# Designing an antibody Fv against a nitroreductase/quinone reductase family protein

The target is an Actinomycetes protein of the nitroreductase/quinone reductase family, possibly a single domain.

Target (residues unprefixed): MWARVFATGRTPWPVATLEVIGRKSGKPVRLPIIIADLEGERYLVSMLGEDTNWVRNVRAAEHRAVLLQRDRTAVRLDEVPVAHRAPIIKRYCKVATSGRVHIPVDPNAPIAAFEAIATGYPVFRIVPQA

Starting Fv (heavy chain H:, light chain L:, each numbered sequentially): VH: QVQLVQSGAEVKKPGSSVKVSCKASGGTFSRNTINWVRQAPGQGLEWMGGIIPIFDYANYAQKFQGRVTITADKSTSTAYMELSSLRSEDTAVYYCARIYSFDEDPIYGMDVWGQGTTVTVSS VL: QSVLTQPPSASGTPGQRVTISCSGSSSNIGRGYVNWYQQLPGTAPKLLIYDNDERPSGVPDRFSGSKSGTSASLAISGLQSEDEADYYCAADPDGPYTEVFGGGIKLTVL

A model of the two together, with the target as the first chain:
Amino acid sequence: MWARVFATGRTPWPVATLEVIGRKSGKPVRLPIIIADLEGERYLVSMLGEDTNWVRNVRAAEHRAVLLQRDRTAVRLDEVPVAHRAPIIKRYCKVATSGRVHIPVDPNAPIAAFEAIATGYPVFRIVPQA
Amino acid sequence: QVQLVQSGAEVKKPGSSVKVSCKASGGTFSRNTINWVRQAPGQGLEWMGGIIPIFDYANYAQKFQGRVTITADKSTSTAYMELSSLRSEDTAVYYCARIYSFDEDPIYGMDVWGQGTTVTVSS
Amino acid sequence: QSVLTQPPSASGTPGQRVTISCSGSSSNIGRGYVNWYQQLPGTAPKLLIYDNDERPSGVPDRFSGSKSGTSASLAISGLQSEDEADYYCAADPDGPYTEVFGGGIKLTVL
Repeated sequence: MWARVFATGRTPWPVATLEVIGRKSGKPVRLPIIIADLEGERYLVSMLGEDTNWVRNVRAAEHRAVLLQRDRTAVRLDEVPVAHRAPIIKRYCKVATSGRVHIPVDPNAPIAAFEAIATGYPVFRIVPQA
Repeated sequence: QVQLVQSGAEVKKPGSSVKVSCKASGGTFSRNTINWVRQAPGQGLEWMGGIIPIFDYANYAQKFQGRVTITADKSTSTAYMELSSLRSEDTAVYYCARIYSFDEDPIYGMDVWGQGTTVTVSS
Repeated sequence: QSVLTQPPSASGTPGQRVTISCSGSSSNIGRGYVNWYQQLPGTAPKLLIYDNDERPSGVPDRFSGSKSGTSASLAISGLQSEDEADYYCAADPDGPYTEVFGGGIKLTVL
């Protein structure tokens, strides 16, 4: 089913489907999402900021969601405190080519540049739930 | 309100390539997924692959891996499908279609289709 | 070689109800959502039903979809001559950026 092709020379492995209950509809809402990996942990970053539907839905759903890659995995999405976001946002910018367009920091910039904008970009740690 | 307009019909020789364009208007191109579906004469619909322009991520049906390349140009709101090493059995109408899944209440099907591009492969 | 199986044809008379079937497996219909497309001769397909039973704006309520286990159905009530078309089921087992189509079914309105 999942046939991955490197059409642009980028690995497609970080793309998954996030499914979360819509806060207004009460129905599952599905969207493609990029997973950033750092030091053995996996993260989601909202490159369009705080005011996006999926972030609002996650917060309304008590941080519960489903991640679809090859398998469906129930997950908890723990918000990362602002003070710890910068390394994750930097990693996200290296994994997600289009993230650079919406996050106004050069991926090779010093960490302080990411600290300066960290409040604007929610970060969630992916915690599998059995 | 979203419209997809495709490039015109093409006649190609076996072994060559074809690149079909799909220009979007009246919407937010980068947040759509743009899919390519072909239909040979008298045959059913066949999904070839698609692209998520905001991620610059293309995915392909296994049958077409190695021969198809799907790209997007966000600045012109245009997706492209290039099929190489053409054979007579690649004669078909090629459609682009969008799925819009970044909304609060999305439609999870191909709700907007291009007009189709006829590609004829003959020697 | 479609992984979703549809009968090759069906027929009905004006005013009748017709049910069109689609059979799949646990790897497609069983884990995902089913869409239905109508294709009139010489035209691009049109989305009739998404997410098993949702109608997009502009699709009459005489079209309805359902899913049970690894099978899906499209029902057309009050059949009209303009409903003569090919109908395709499709599934999106991994998310809204892929599709798996059935082989299609030709509906004739007698």

Every structure here is modeled, and every verdict on binding is a prediction from the modeled interface, not a measurement.

## CDR-H3 and its partner loops

Problem 1. What does H:Arg31Gly/H:Phe102Gln do to the starting design?

Solution. It is predicted to be tolerated, without gain, so the start remains the parent sequence. H:Arg31 in CDR-H1 has only a glancing contact with target Leu48 to lose. In CDR-H3, H:Gln102 trades packing on target Leu31 and Pro32 for a backbone hydrogen bond to Asn53 as the pose shifts.

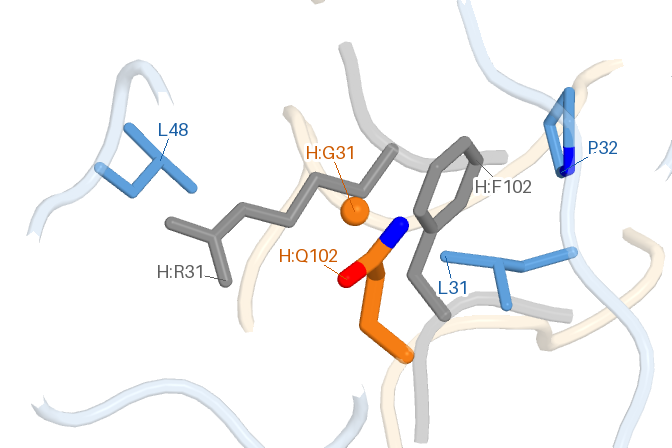
H:Arg31Gly/H:Phe102Gln, with old side chains gray, new ones orange, and target Leu31, Pro32 and Leu48 blue. In every panel, a dashed line is a polar contact in that particular model; the text counts only contacts that most of the models share.

Problem 2. How does H:Phe102Met/L:Asp51Trp fare?

Solution. It comes out behind in the prediction and is dropped. In CDR-L2, tryptophan lies against target Lys27 and Pro28 but forfeits aspartate's salt bridge to Arg30, while H:Met102 only grazes Pro32. The new packing probably cannot replace the charge pair.

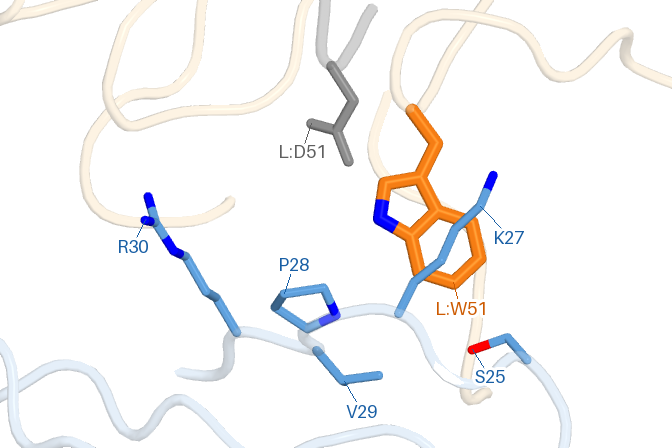
L:Asp51Trp with target Lys27, Pro28 and Arg30.

Problem 3. What follows from H:Tyr57Leu/H:Asp103Thr/H:Glu104Ser?

Solution. The step is computed to be neutral, and the parent sequence stays. In a shifted pose, CDR-H2 position H:57 moves from target Trp2, Pro12 and Val15 to Trp13 and Pro14. H:Ser104 loses the Arg23 salt bridge, and H:103 remains marginal. Fresh hydrophobic contacts may offset the losses.

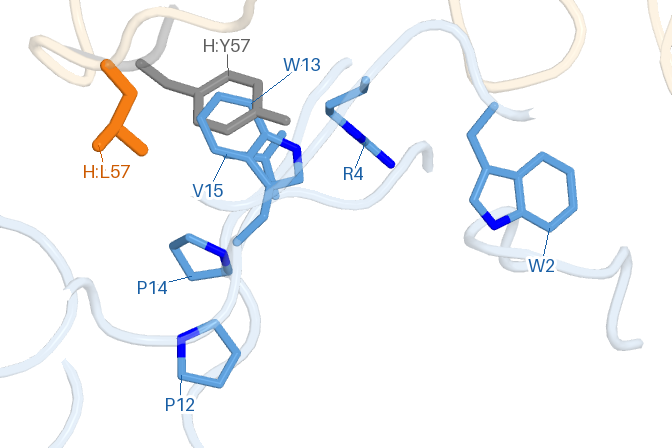
H:Tyr57Leu with target Trp2, Pro12, Trp13, Pro14 and Val15.

Problem 4. What is the effect of H:Tyr108Trp/L:Tyr33Arg/L:Glu54Arg?

Solution. It is predicted to be severely damaging and is discarded. Originally, both tyrosines rest on target Arg30 and L:Glu54 pairs with Lys27. The mutant cannot be placed reliably, so its contacts are unknown, but these basic residues plausibly repel the two new arginines.

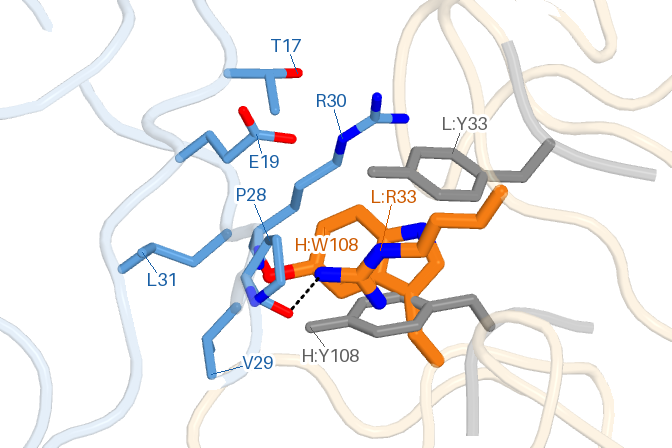
H:Tyr108Trp/L:Tyr33Arg with target Glu19, Pro28 and Arg30.

Problem 5. How does H:Tyr57Phe/H:Glu104Asp/H:Tyr108Lys compare?

Solution. The prediction is level, leaving the parent sequence in place. H:Phe57 keeps target Val15 and exchanges Trp2 and Pro12 for Arg4, H:Asp104 leaves Arg23 for Asn53, and H:Lys108 lets go of Arg30. Tyrosine at H:108 therefore seems dispensable.

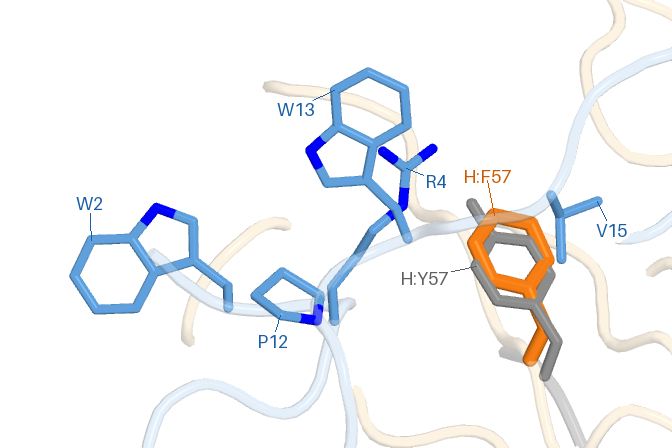
H:Tyr57Phe with target Trp2, Arg4, Pro12 and Val15.

## CDR-L3 and the surrounding contacts

Problem 6. What happens with H:Tyr108Asn/L:Pro96Val?

Solution. The pair comes out ahead in the prediction and enters the parent sequence. Where proline touched target Arg30, L:Val96 in CDR-L3 meets Ala16 and Gln69. H:Asn108 still leans on Arg30, without tyrosine's hydrogen bond. As the pose shifts, L:Asp94 switches its backbone bond from Thr17 to Arg70, and L:Asp92 loses its Arg30 salt bridge. Removing proline may let the loop settle differently, though neither mutation is tested alone.

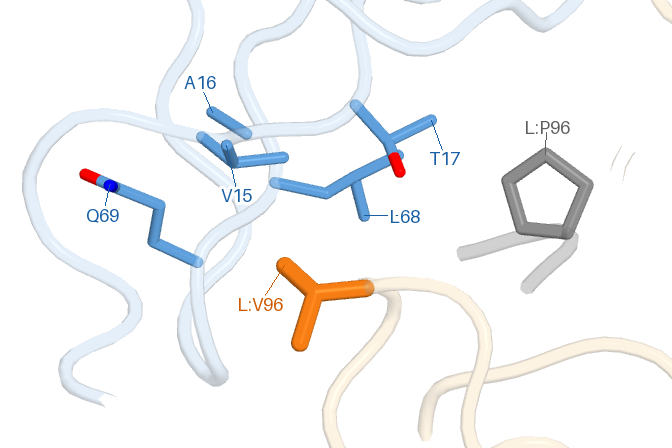
L:Pro96Val with target Ala16, Thr17 and Gln69, the old binder overlaid on the new pose.

Problem 7. Does L:Arg31Gly/L:Tyr97Phe change the picture?

Solution. It is predicted to be tolerated, but is not carried forward. Glycine in CDR-L1 removes both a hydrogen bond to the target Arg70 backbone and a close approach of like charges, effects that may cancel. L:Phe97 keeps target Pro32 while exchanging Leu31 for Thr17.

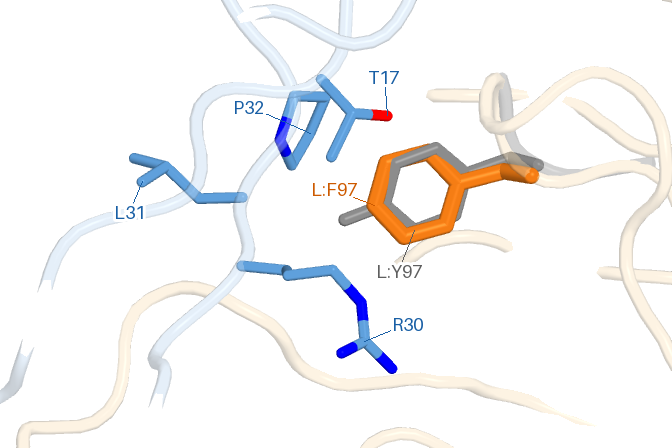
L:Tyr97Phe with target Thr17, Leu31 and Pro32.

Problem 8. Where does H:Arg31Val/L:Asp51Glu/L:Val96Lys land?

Solution. Far behind in the prediction, so it is dropped. L:Glu51 keeps the charge yet loses the salt bridge to target Arg30, suggesting that length matters. L:Lys96 gives up Ala16 and brings positive charge toward Arg70, while H:31 stays peripheral. The pose moves, and H:Phe102 loses target Leu31 and Asn53.

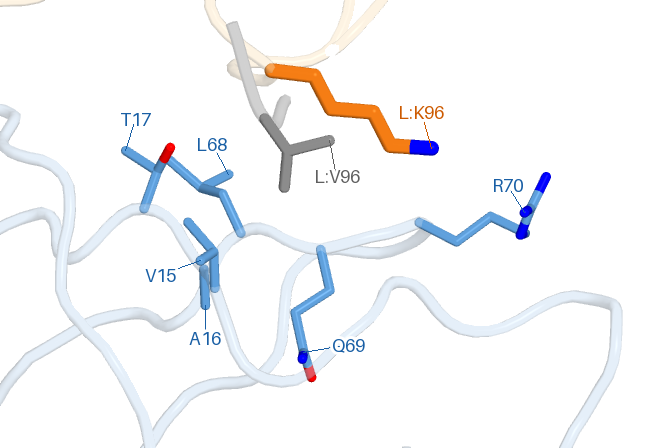
L:Val96Lys with target Ala16, Gln69 and Arg70.

## The target's central strand and its flanks

Problem 9. How does H:Ser101Phe/H:Phe102Asp/L:Arg31Leu fare?

Solution. It is computed to be favorable and becomes the parent sequence. In a shifted pose, H:Phe101 covers target Leu31 and Pro32, as H:Phe102 did. H:Asp102 keeps the backbone bond to Asn53, pairs its backbone with that of Arg30, and bonds to the Trp54 backbone. A short carboxylate suits an exposed backbone amide, so the neighbors may be dividing hydrophobic and polar duties. L:Leu31 could also contribute, leaving Arg70 for Leu68, Asp71 and Arg72.

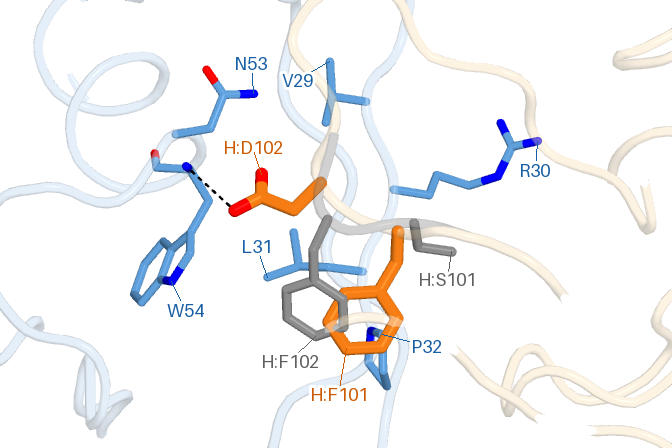
H:Ser101Phe/H:Phe102Asp with target Arg30, Leu31, Pro32, Asn53 and Trp54.

Problem 10. What does H:Ile54Phe/H:Asn59Trp/L:Gly95His do?

Solution. Predicted to be damaging, it is set aside. H:Phe54 adds target His102 to Met47 and Leu48, and L:His95 reaches Leu68 and Arg70, but H:Trp59 loses Trp2. The extra bulk may drive the accompanying pose shift, which costs H:Asp102 its backbone bonds to Arg30 and Asn53.

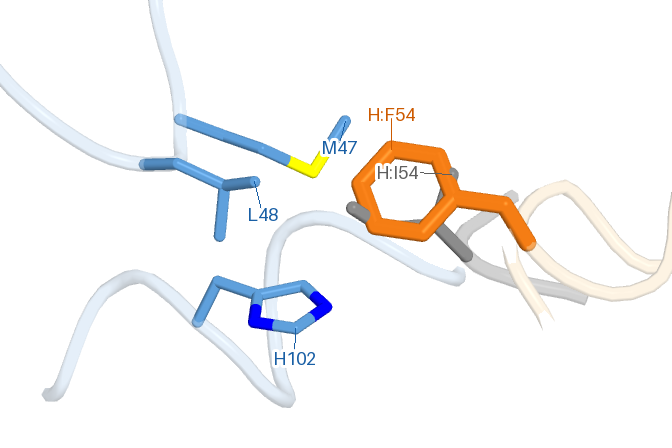
H:Ile54Phe with target Met47, Leu48 and His102.

Problem 11. What comes of H:Glu104Asp/L:Gly95Phe?

Solution. The computed result is a tie, and the parent sequence stands. H:Asp104 keeps the salt bridge to target Arg23, loses that to Lys24, and bonds to the backbone from Arg23 to Ser25. L:Phe95 adds packing against Leu68 and Arg70. These gains may be offset as the pose shifts and H:Asp102 again loses two backbone bonds.

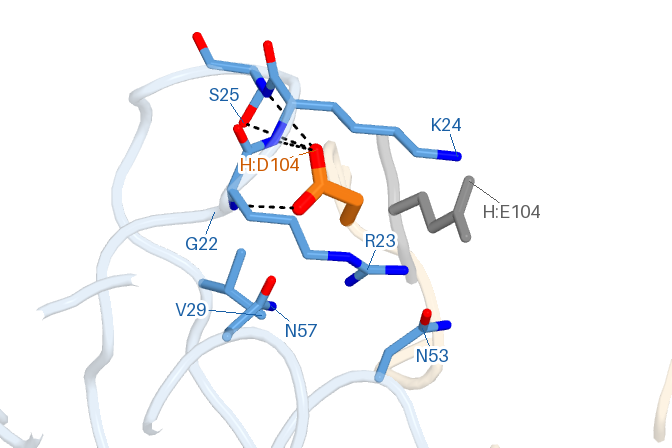
H:Glu104Asp with target Gly22, Arg23, Lys24 and Ser25.

Problem 12. How does H:Phe55Trp/L:Asp51Tyr compare?

Solution. It is computed to be strongly unfavorable and is discarded. H:Trp55 retains target Pro32, Ile33, Ile34 and Met47 and adds a backbone bond to Ser98. L:Tyr51 replaces the Arg30 salt bridge with bonds to the Pro28 and Arg30 backbones. The lost charge pair probably matters, as may H:Asp102 losing its bonds to Arg30 and Trp54.

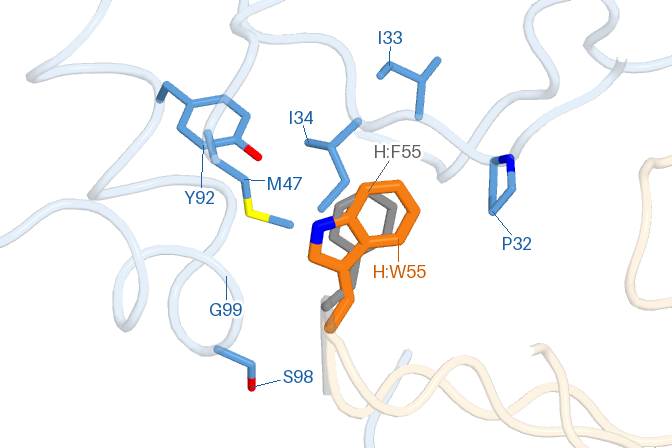
H:Phe55Trp with target Pro32, Ile33, Ile34, Met47 and Ser98.

## The target's Arg70 loop, Asn53 and N-terminal helix

Problem 13. What is the effect of L:Leu31Arg/L:Asp94Asn?

Solution. The step is predicted to be advantageous and joins the parent sequence. The restored L:Arg31 bonds to the target Arg70 backbone and now forms a salt bridge with Asp71, perhaps compensating for the nearby like charge. Whereas L:Asp94 only brushed Gln69, L:Asn94 pairs backbone to backbone with Arg70. Either mutation, or both, could be responsible.

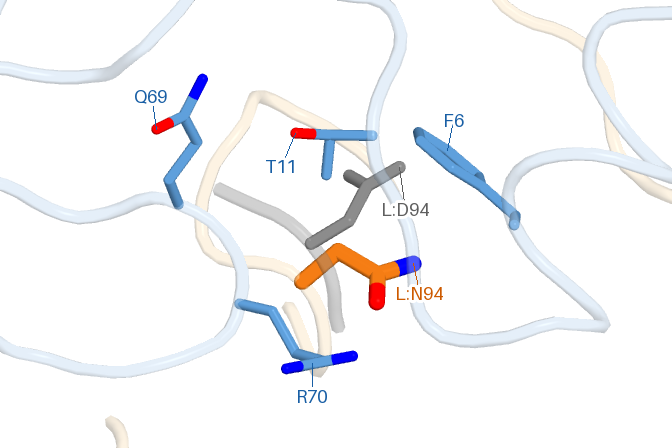
L:Asp94Asn with target Gln69 and Arg70.

Problem 14. What happens with H:Asp102Tyr/L:Arg31Asn/L:Tyr97Phe?

Solution. It comes out behind in the prediction and is not kept. H:Tyr102 reaches target Leu48 but loses the bonds to Arg30 and Trp54, and L:Asn31 gives up the Arg70 bond and Asp71 salt bridge. L:Phe97 still covers Pro32, making the other two mutations likelier causes.

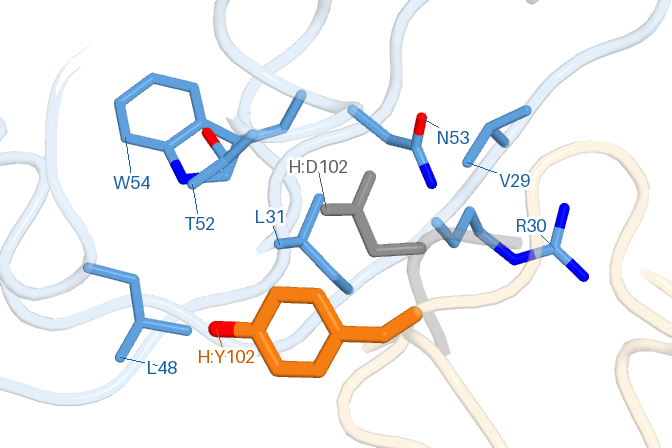
H:Asp102Tyr with target Arg30, Leu31, Leu48, Asn53 and Trp54.

Problem 15. How does H:Asp102Glu/L:Gly95Met/L:Tyr97Leu fare?

Solution. The combination is computed to be unfavorable, so the parent sequence stays. H:Glu102 retains only the backbone bond to target Asn53, perhaps because it is too long. L:Met95 gains packing but loses the Thr17 hydrogen bond, and L:Leu97 no longer holds Pro32.

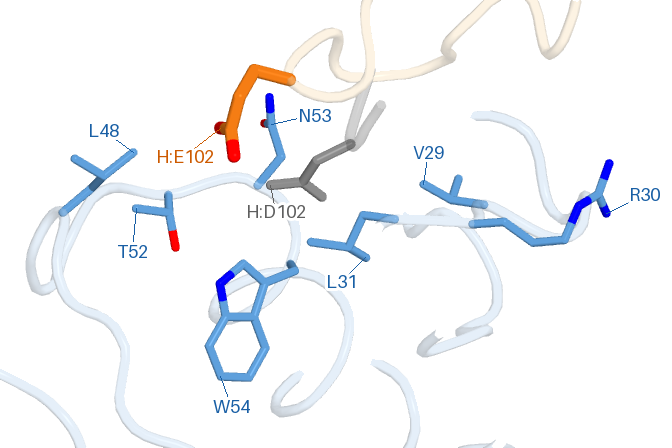
H:Asp102Glu with target Arg30, Leu31, Asn53 and Trp54.

Problem 16. What follows from H:Asn59Asp/L:Asp51Asn?

Solution. It is predicted to be damaging and is dropped. H:Asp59 loses target Phe6, L:Asn51 loses the Arg30 salt bridge, and the pose shifts. Both mutations nearly preserve shape, which points to charge as the cause.

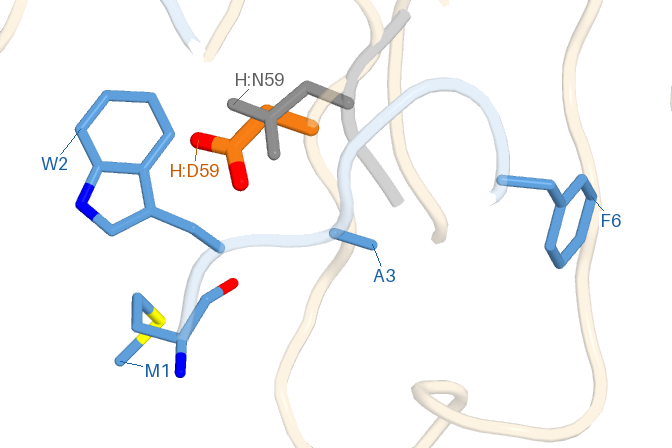
H:Asn59Asp with target Trp2, Ala3 and Phe6.

Problem 17. What does H:Ile52Trp/L:Asn94Ile do?

Solution. It falls far behind in the prediction and is discarded. H:Trp52 adds target Val15 to Pro32, but L:Ile94 loses the Arg70 backbone bond. In the altered pose, H:Tyr57 loses Trp2 and H:Asp102 loses Arg30 and Leu31, possibly because tryptophan crowds the center.

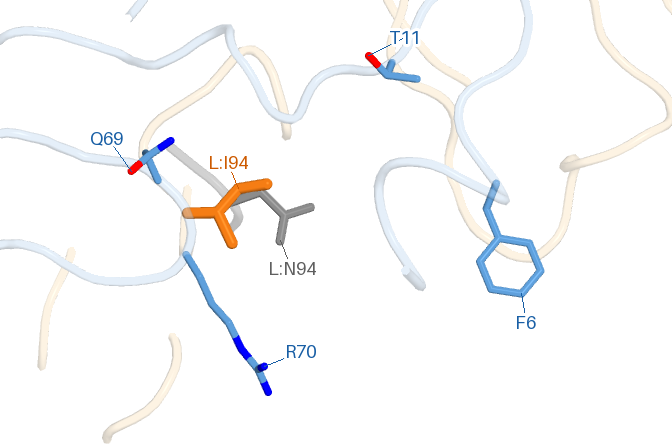
L:Asn94Ile with target Gln69 and Arg70.

## The whole interface

The best design comes from step 13 and is predicted to be far ahead of the start. It carries H:Ser101Phe/H:Phe102Asp/H:Tyr108Asn/L:Asp94Asn/L:Pro96Val, and its interface is modeled with confidence.

Final Fv: VH: QVQLVQSGAEVKKPGSSVKVSCKASGGTFSRNTINWVRQAPGQGLEWMGGIIPIFDYANYAQKFQGRVTITADKSTSTAYMELSSLRSEDTAVYYCARIYFDDEDPINGMDVWGQGTTVTVSS VL: QSVLTQPPSASGTPGQRVTISCSGSSSNIGRGYVNWYQQLPGTAPKLLIYDNDERPSGVPDRFSGSKSGTSASLAISGLQSEDEADYYCAADPNGVYTEVFGGGIKLTVL

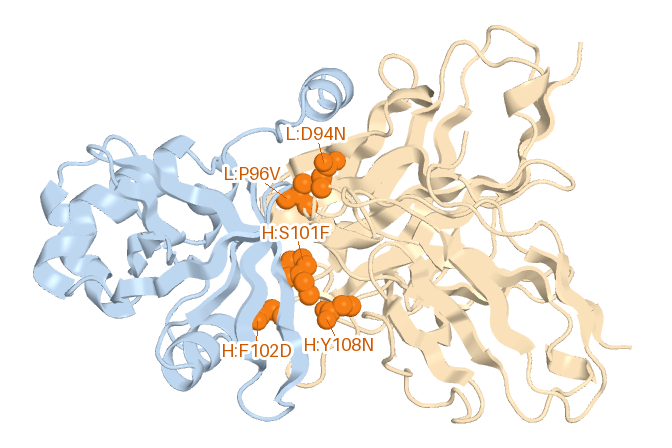
The final complex, with the target pale blue, the binder pale orange, and side chains that differ from the start as orange spheres.

Because mutations come in groups, preferences at single positions are inferences. The predictions favor hydrophobic cover of target Pro32 and its neighbors by H:Ile52, H:Phe55, H:Phe101 and an aromatic residue at L:97. Beside H:Phe101, they favor a short aspartate at H:102, bonded to Arg30, Asn53 and Trp54.

On the light chain, they favor L:Asp51 opposite target Arg30, since every variant replacing it comes out behind. L:Val96 supplies compact packing on Ala16, while L:Arg31 and L:Asn94 provide polar contacts to the Arg70 loop. H:57, H:104 and H:108 appear more permissive.

The predictions argue against new positive charges facing target Lys27 and Arg30, larger aromatics at H:52, H:54 or H:55, and lengthening either key aspartate. Extra packing brings no predicted gain when it costs H:Asp102 its backbone hydrogen bonds.